Nanobody substitutions against a Lactobacillus DUF2969 protein

The nanobody covers two neighboring features of the DUF2969 domain-containing protein from Lactobacillus: an exposed strand near the N-terminus and one face of the C-terminal helix. CDR3 pairs with the strand and reaches onto the helix, which CDR1, CDR2 and framework residues also touch. Every structure and outcome here is predicted by a model, and none is measured.

Target: MSRNQENIGIEVNELSGRRVPTWEVVIPKKRQIGLIEQVDGKFRVTSSKSKNVMFAKSLDAGINDLLAYFTLHEK

Starting nanobody: EVQLAESGGGLVEPGGSLRLSCAASGRPVSDIAVGWGRQAPGKQRELVATILRSGVVFYVDSVKGRFTISRDNAKNTVYLQMNSLKPEDTAVYYCNALIMINLGEARDSWGQGTQVTVSS

Residues are numbered sequentially along each chain, not by an antibody scheme. All substitutions are in the binder, and each mutant is built on and compared with the running best, initially the starting nanobody.

1. What does A33V in CDR1 do? Predicted binding is improved, and the mutant becomes the running best. Binder A33 offers a backbone hydrogen bond to target N64, whereas valine rests against target N64 and A68. The extra methyl groups probably fill space along the helix, outweighing the loss of that bond and of binder V60's contact with target L72.

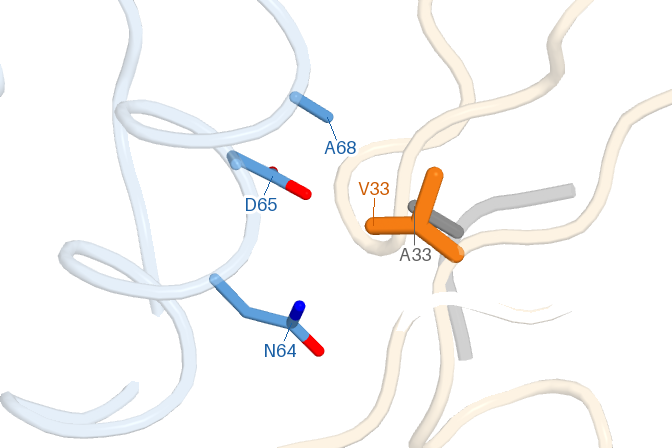
A33V beside target N64, D65 and A68, with the old side chain gray, the new one orange and target residues blue. Here and below, any dashes link polar atoms that lie close in one sampled model; the text follows the consensus of the predictions, so the two can differ.

2. How does F58E in CDR2 fare? It outperforms in silico and is carried forward. The phenylalanine lies against target Y69 and L72, while glutamate hydrogen-bonds to target H73, a polar partner that may suit this spot better. Binder V60 regains target L72, although binder V33 and R53 lose contacts with target N64.

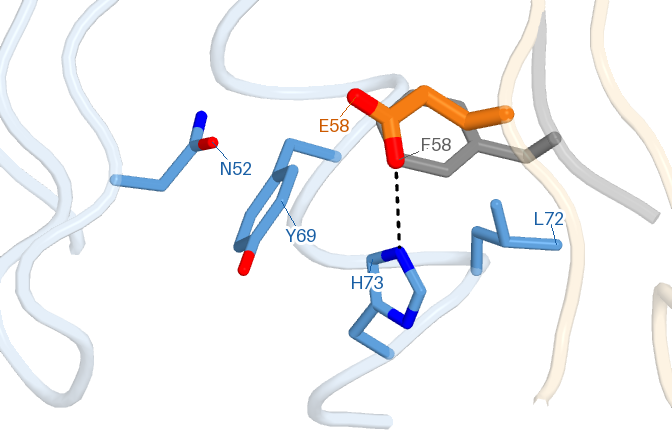
F58E with target N52, Y69, L72 and H73.

3. What follows from T50E/L98F/L103Y/E105I? The mutant is predicted to bind far more weakly, and the model cannot place it reliably. In the running best, binder L98 sits against target L67 and A68, binder L103 meets target L59, D60 and I63, and binder E105 hydrogen-bonds to target N7. Aromatic rings may crowd the helix, isoleucine cannot make that side-chain bond, and binder E50 brings charge near target A68 and L72. No single cause can be isolated.

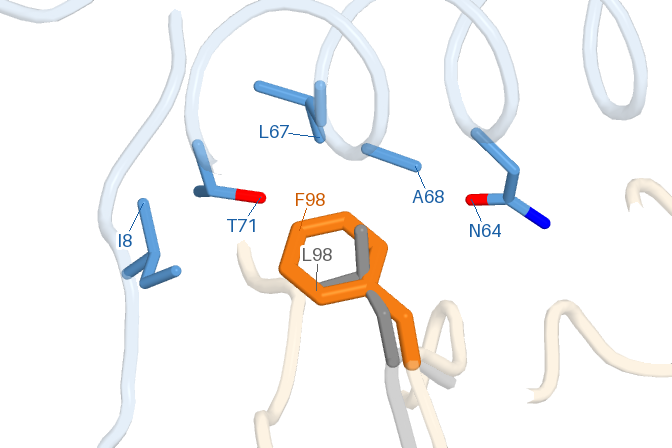
L98F with target I8, N64, L67, A68 and T71.

4. How does R53H/M100H/A106V/R107T compare? It is strongly disfavored by the calculation, with no dependable bound structure. The substitutions replace binder R53, which forms a salt bridge with target D60, and binder M100, which nestles among target I10, D60, I63 and N64. Histidine is shorter and mostly neutral, so it may fill neither role, but the changes at binder 106 and 107 along the strand could also contribute.

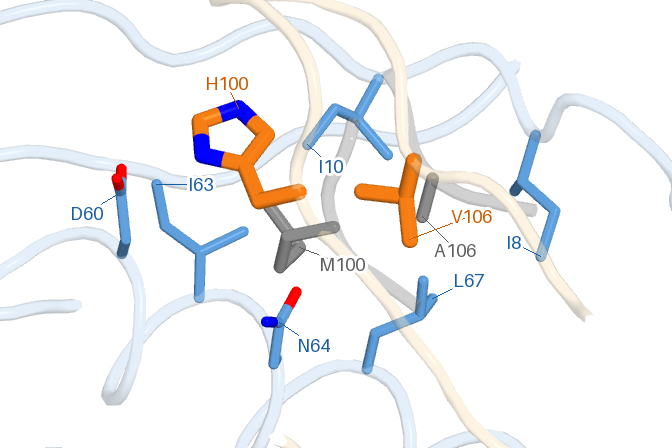
M100H and A106V with target I8, I10, D60, I63, N64 and L67.

5. What is the effect of G104T in CDR3? Predicted binding is unchanged, so the running best stays. Threonine keeps glycine's backbone hydrogen bond to target I10, suggesting that glycine's flexibility is not needed here. Binder V33 and R53 recover contacts with target N64, without a clear benefit.

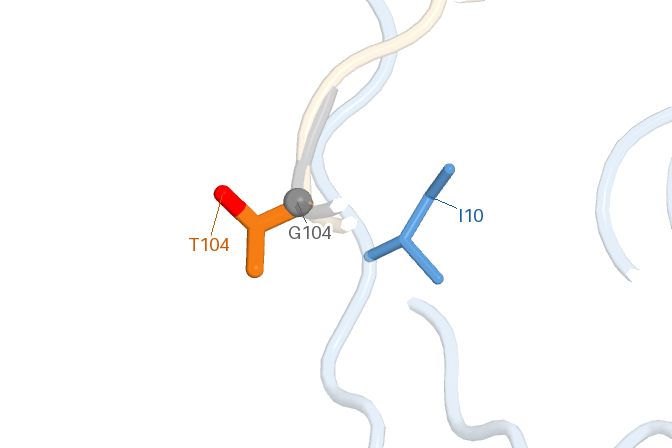
G104T beside target I10.

6. What happens with D108N, further along CDR3? The calculation finds little difference. Asparagine preserves the backbone hydrogen bond to target E6 and also leans on that residue, while binder M100 loses touch with target D60. Removing a negative charge near a glutamate might seem helpful, but the backbone pairing appears to matter more.

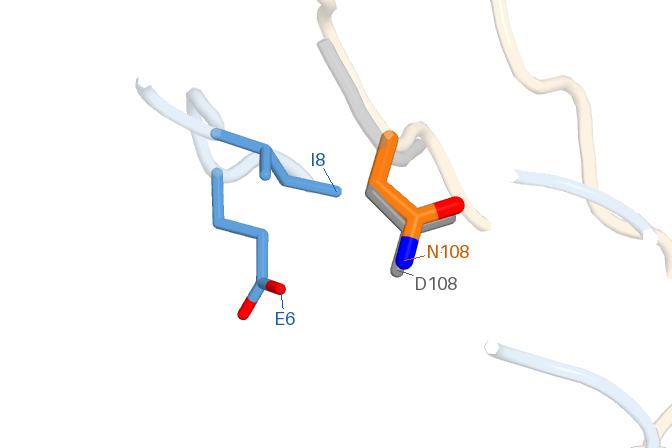
D108N with target E6 and I8.

7. Where does Y59L in CDR2 leave the design? It performs about the same in silico. Tyrosine and leucine both merely graze target L72 and H73, so the ring probably contributes little.

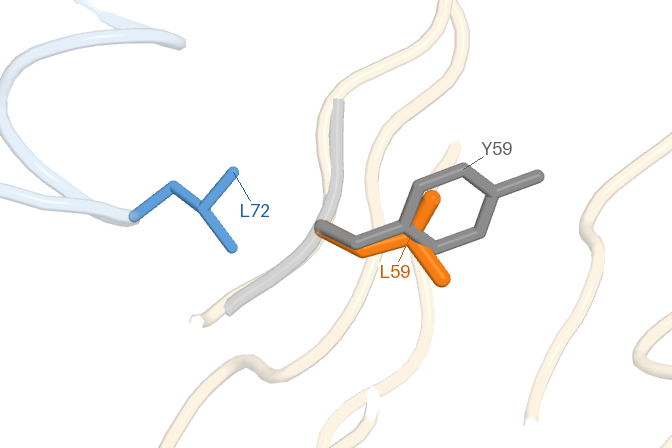
Y59L near target L72.

8. What comes of L52M in CDR2? Predicted binding is essentially the same. Leucine touches target D65, and the longer methionine also reaches target M54, A68 and Y69. Binder V33 and R53 regain target N64 as well. The broader contact brings no clear gain, and leucine stays.

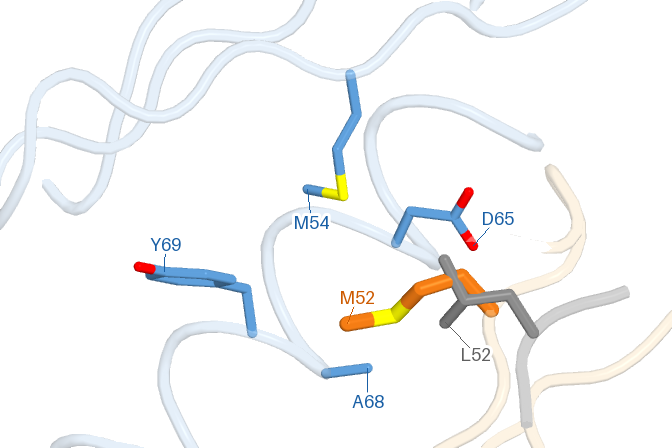
L52M among target M54, D65, A68 and Y69.

9. How does S109D, at the end of CDR3, perform? It is neither favored nor disfavored. Serine only brushes target N4 and Q5, while aspartate settles against target Q5 without a new hydrogen bond. This peripheral position seems able to accept a charge.

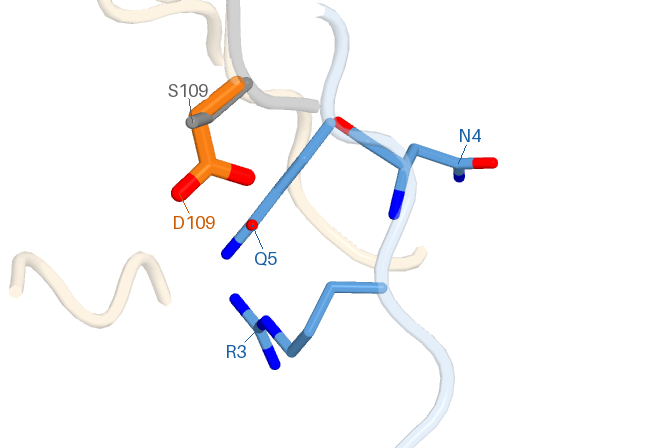
S109D with target R3, N4 and Q5.

10. What does R107T in CDR3 do alone? The mutant is predicted to bind about as well as the running best. Arginine's hydrogen bond to target N7 disappears, but threonine contacts target Q5, and binder S109 gains a hydrogen bond to that glutamine. This substitution alone therefore does not account for mutant 4.

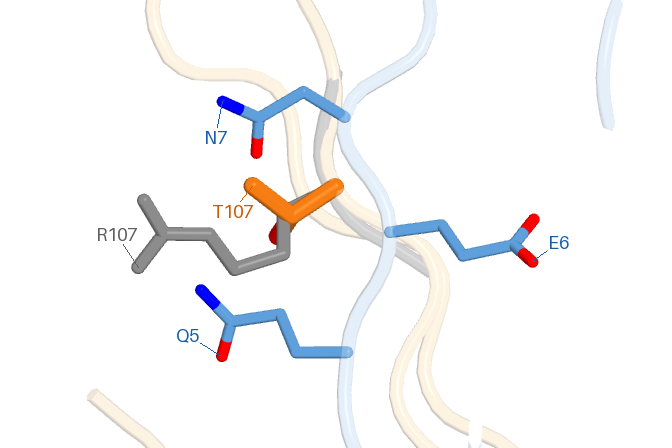
R107T with target Q5, E6 and N7.

11. What about R107E, which reverses the charge? Predicted binding is again unchanged. Glutamate trades the hydrogen bond with target N7 for one with target Q5. Binder D108 gains contact with target I8, and binder M100 loses target I10. Amide side chains can donate or accept hydrogen bonds, which may explain why either charge is tolerated.

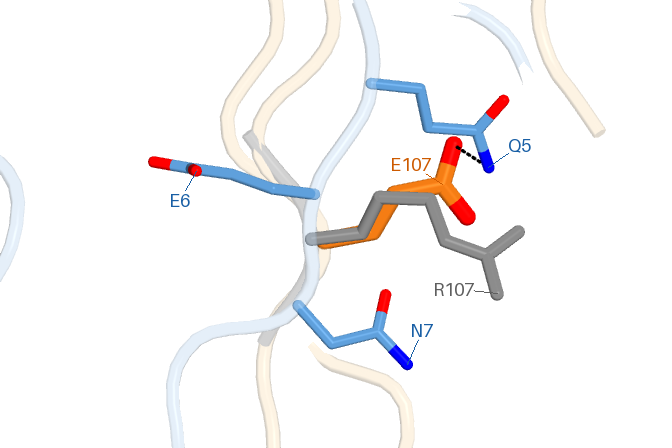
R107E with target Q5, E6 and N7.

12. How does Y59L/M100K/A106L/S109N fare? It underperforms badly in silico, and its docking is uncertain. Y59L is neutral alone and binder 109 tolerates aspartate, so suspicion falls on the other substitutions. Lysine would bring charge beside target I10 and I63, and leucine might crowd the place where binder A106 pairs with the backbone of target I8. Their effects cannot be separated.

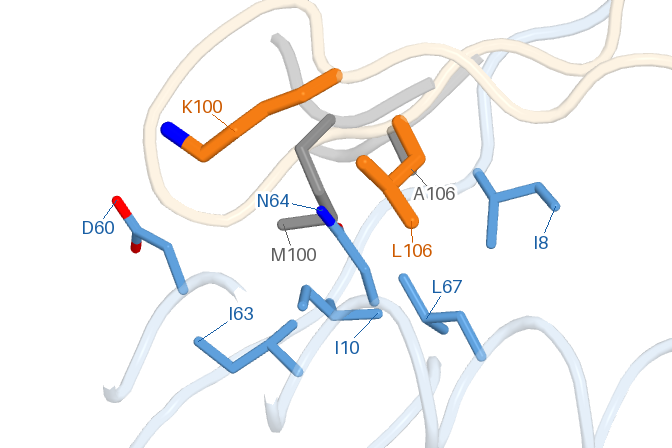
A106L and M100K with target I8, I10, D60, I63, N64 and L67.

13. What results from D108P? Predicted binding is reduced. Proline touches target Q5 but loses the backbone hydrogen bond to target E6, and binder W110 loses its own to target N4. Lacking an amide hydrogen and restricting the backbone, proline probably frays the strand pairing that aspartate and asparagine both support. Contacts gained with target M54 and N64 do not compensate.

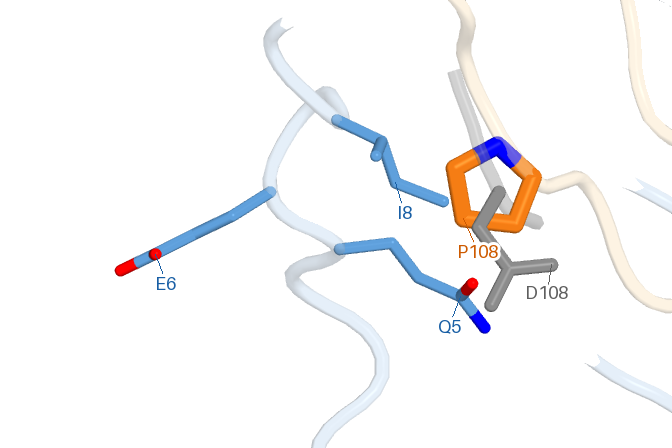
D108P with target Q5, E6 and I8.

14. What is the outcome of L52F/L98N/G104F/S109N? It is predicted to bind much worse. Binder N98 adds a hydrogen bond to target N64 but abandons leucine's nonpolar contact with target L67 and A68. Binder R53 gains other hydrogen bonds but loses its salt bridge with target D60, and binder L103 leaves target I63. These losses plausibly outweigh binder F52's wider reach and binder N109's contact with target Q5. Binder F104 keeps its backbone bond, and no substitution can be singled out.

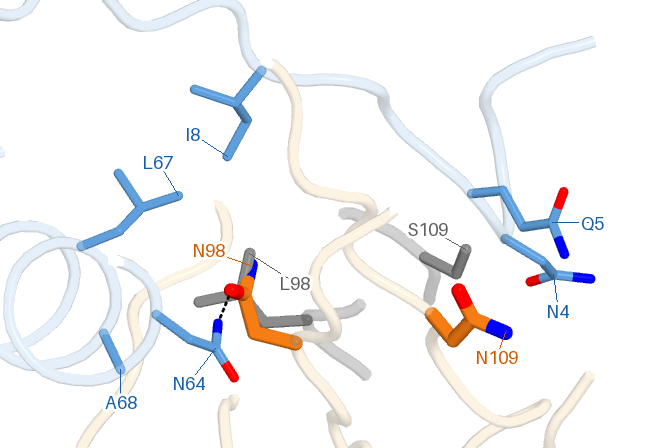
L98N and S109N with target N4, Q5, I8, N64, L67 and A68.

15. How does V33I/E58N/I99V/G104A compare? Predicted binding is sharply reduced, and no trustworthy complex emerges. Isoleucine may be too large where binder V33 meets target A68, and asparagine may fall short of binder E58's partner, target H73. Binder I99 has no stable contact, and binder 104 accepts threonine, making those positions less likely causes.

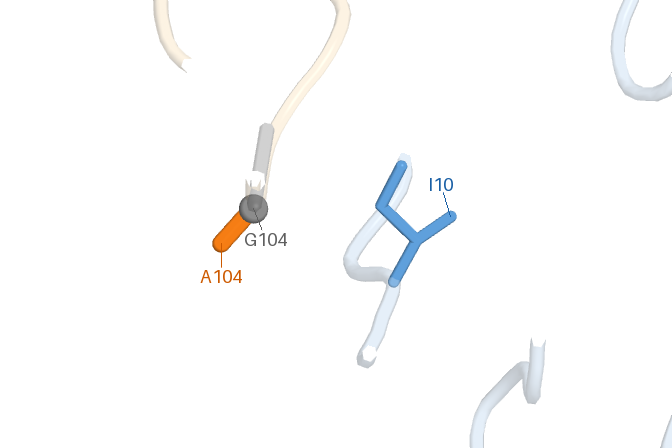
G104A beside target I10.

16. What does L52D do? The calculation strongly disfavors it and finds no convincing binding arrangement. Binder L52 lies against target D65, so aspartate would put like charges together. Repulsion and the cost of burying a carboxylate are likely reasons, consistent with neutral methionine being tolerated.

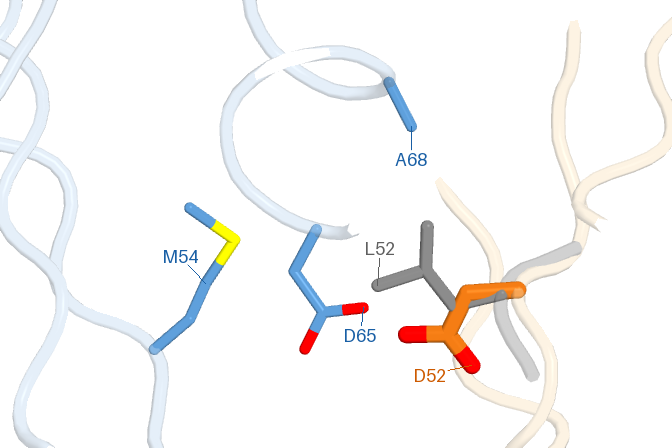
L52D with target M54, D65 and A68.

17. What is the effect of G104S? Predicted binding holds steady. Like threonine, serine retains the backbone hydrogen bond to target I10, and binder V33 and R53 regain target N64. A small polar side chain seems to make little difference here.

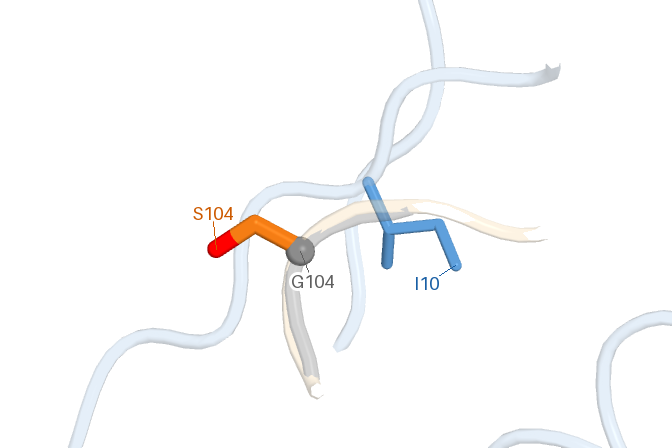
G104S beside target I10.

18. How does I99V/I101L/N102S/G104T, all in CDR3, perform? It is predicted to bind more tightly and becomes the running best. Binder V99 now skims target N64, binder L101 skims target N7 as isoleucine did, and binder 102 still has no lasting contact. Binder T104 keeps the bond to target I10. Binder V33 and R53 regain target N64, but they also do so with G104T alone, which is neutral. The contacts do not explain the gain, which belongs to the combination.

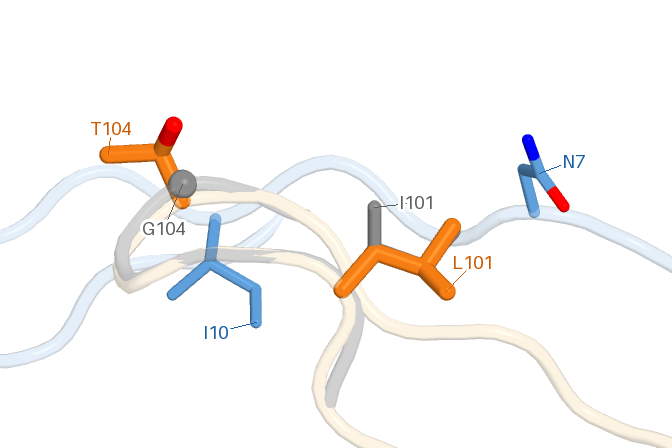
G104T and I101L with target N7 and I10.

19. What follows from V33T/Y59V/T104F/R107S? The mutant underperforms in silico and is set aside. Binder T33 swaps valine's close fit against target N64 for a hydrogen bond, binder F104 reaches target V12, binder S107 bonds to target Q5 instead of N7, and binder V59 stays marginal. Meanwhile, binder R53 loses its hydrogen bond to target N64, and binder R53 and S54 lose backbone bonds to target D65. A looser CDR2 may be the cost, though its cause is not isolated.

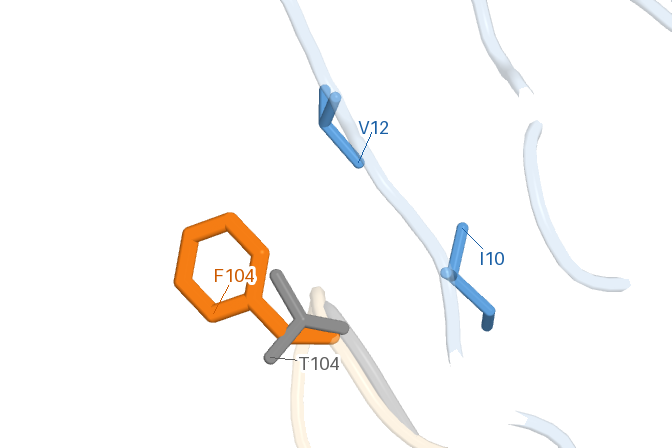
T104F with target I10 and V12.

The best design overall is mutant 18, which carries A33V/F58E/I99V/I101L/N102S/G104T. It is predicted to bind far better than the starting nanobody, with a confidently modelled interface.

Final nanobody: EVQLAESGGGLVEPGGSLRLSCAASGRPVSDIVVGWGRQAPGKQRELVATILRSGVVEYVDSVKGRFTISRDNAKNTVYLQMNSLKPEDTAVYYCNALVMLSLTEARDSWGQGTQVTVSS

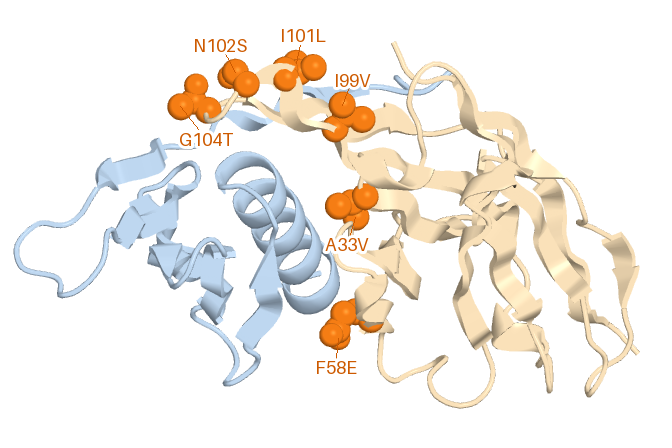
The final complex, with the target pale blue, the binder pale orange and side chains that differ from the start as orange spheres.

Along this target's strand, the predictions favor unbroken backbone pairing of binder 104, 106, 108 and 110 with target I10, I8, E6 and N4. Binder 104 accepts glycine, serine or threonine, and binder 107 accepts either charge, but proline at binder 108 is disfavored.

On the helix, they favor valine at binder 33 against target N64 and A68, glutamate at binder 58 for target H73, and an uncharged leucine or methionine at binder 52, where aspartate beside target D65 should be avoided. The best design also keeps binder R53 paired with target D60, binder L47 and V60 against target L72, and nonpolar binder L98, M100 and L103 over target I10, L59, I63, L67 and A68. Aromatic, polar or charged replacements at those CDR3 positions appear only in strongly disfavored combinations, so the calculations support keeping them aliphatic without showing what each contributes alone.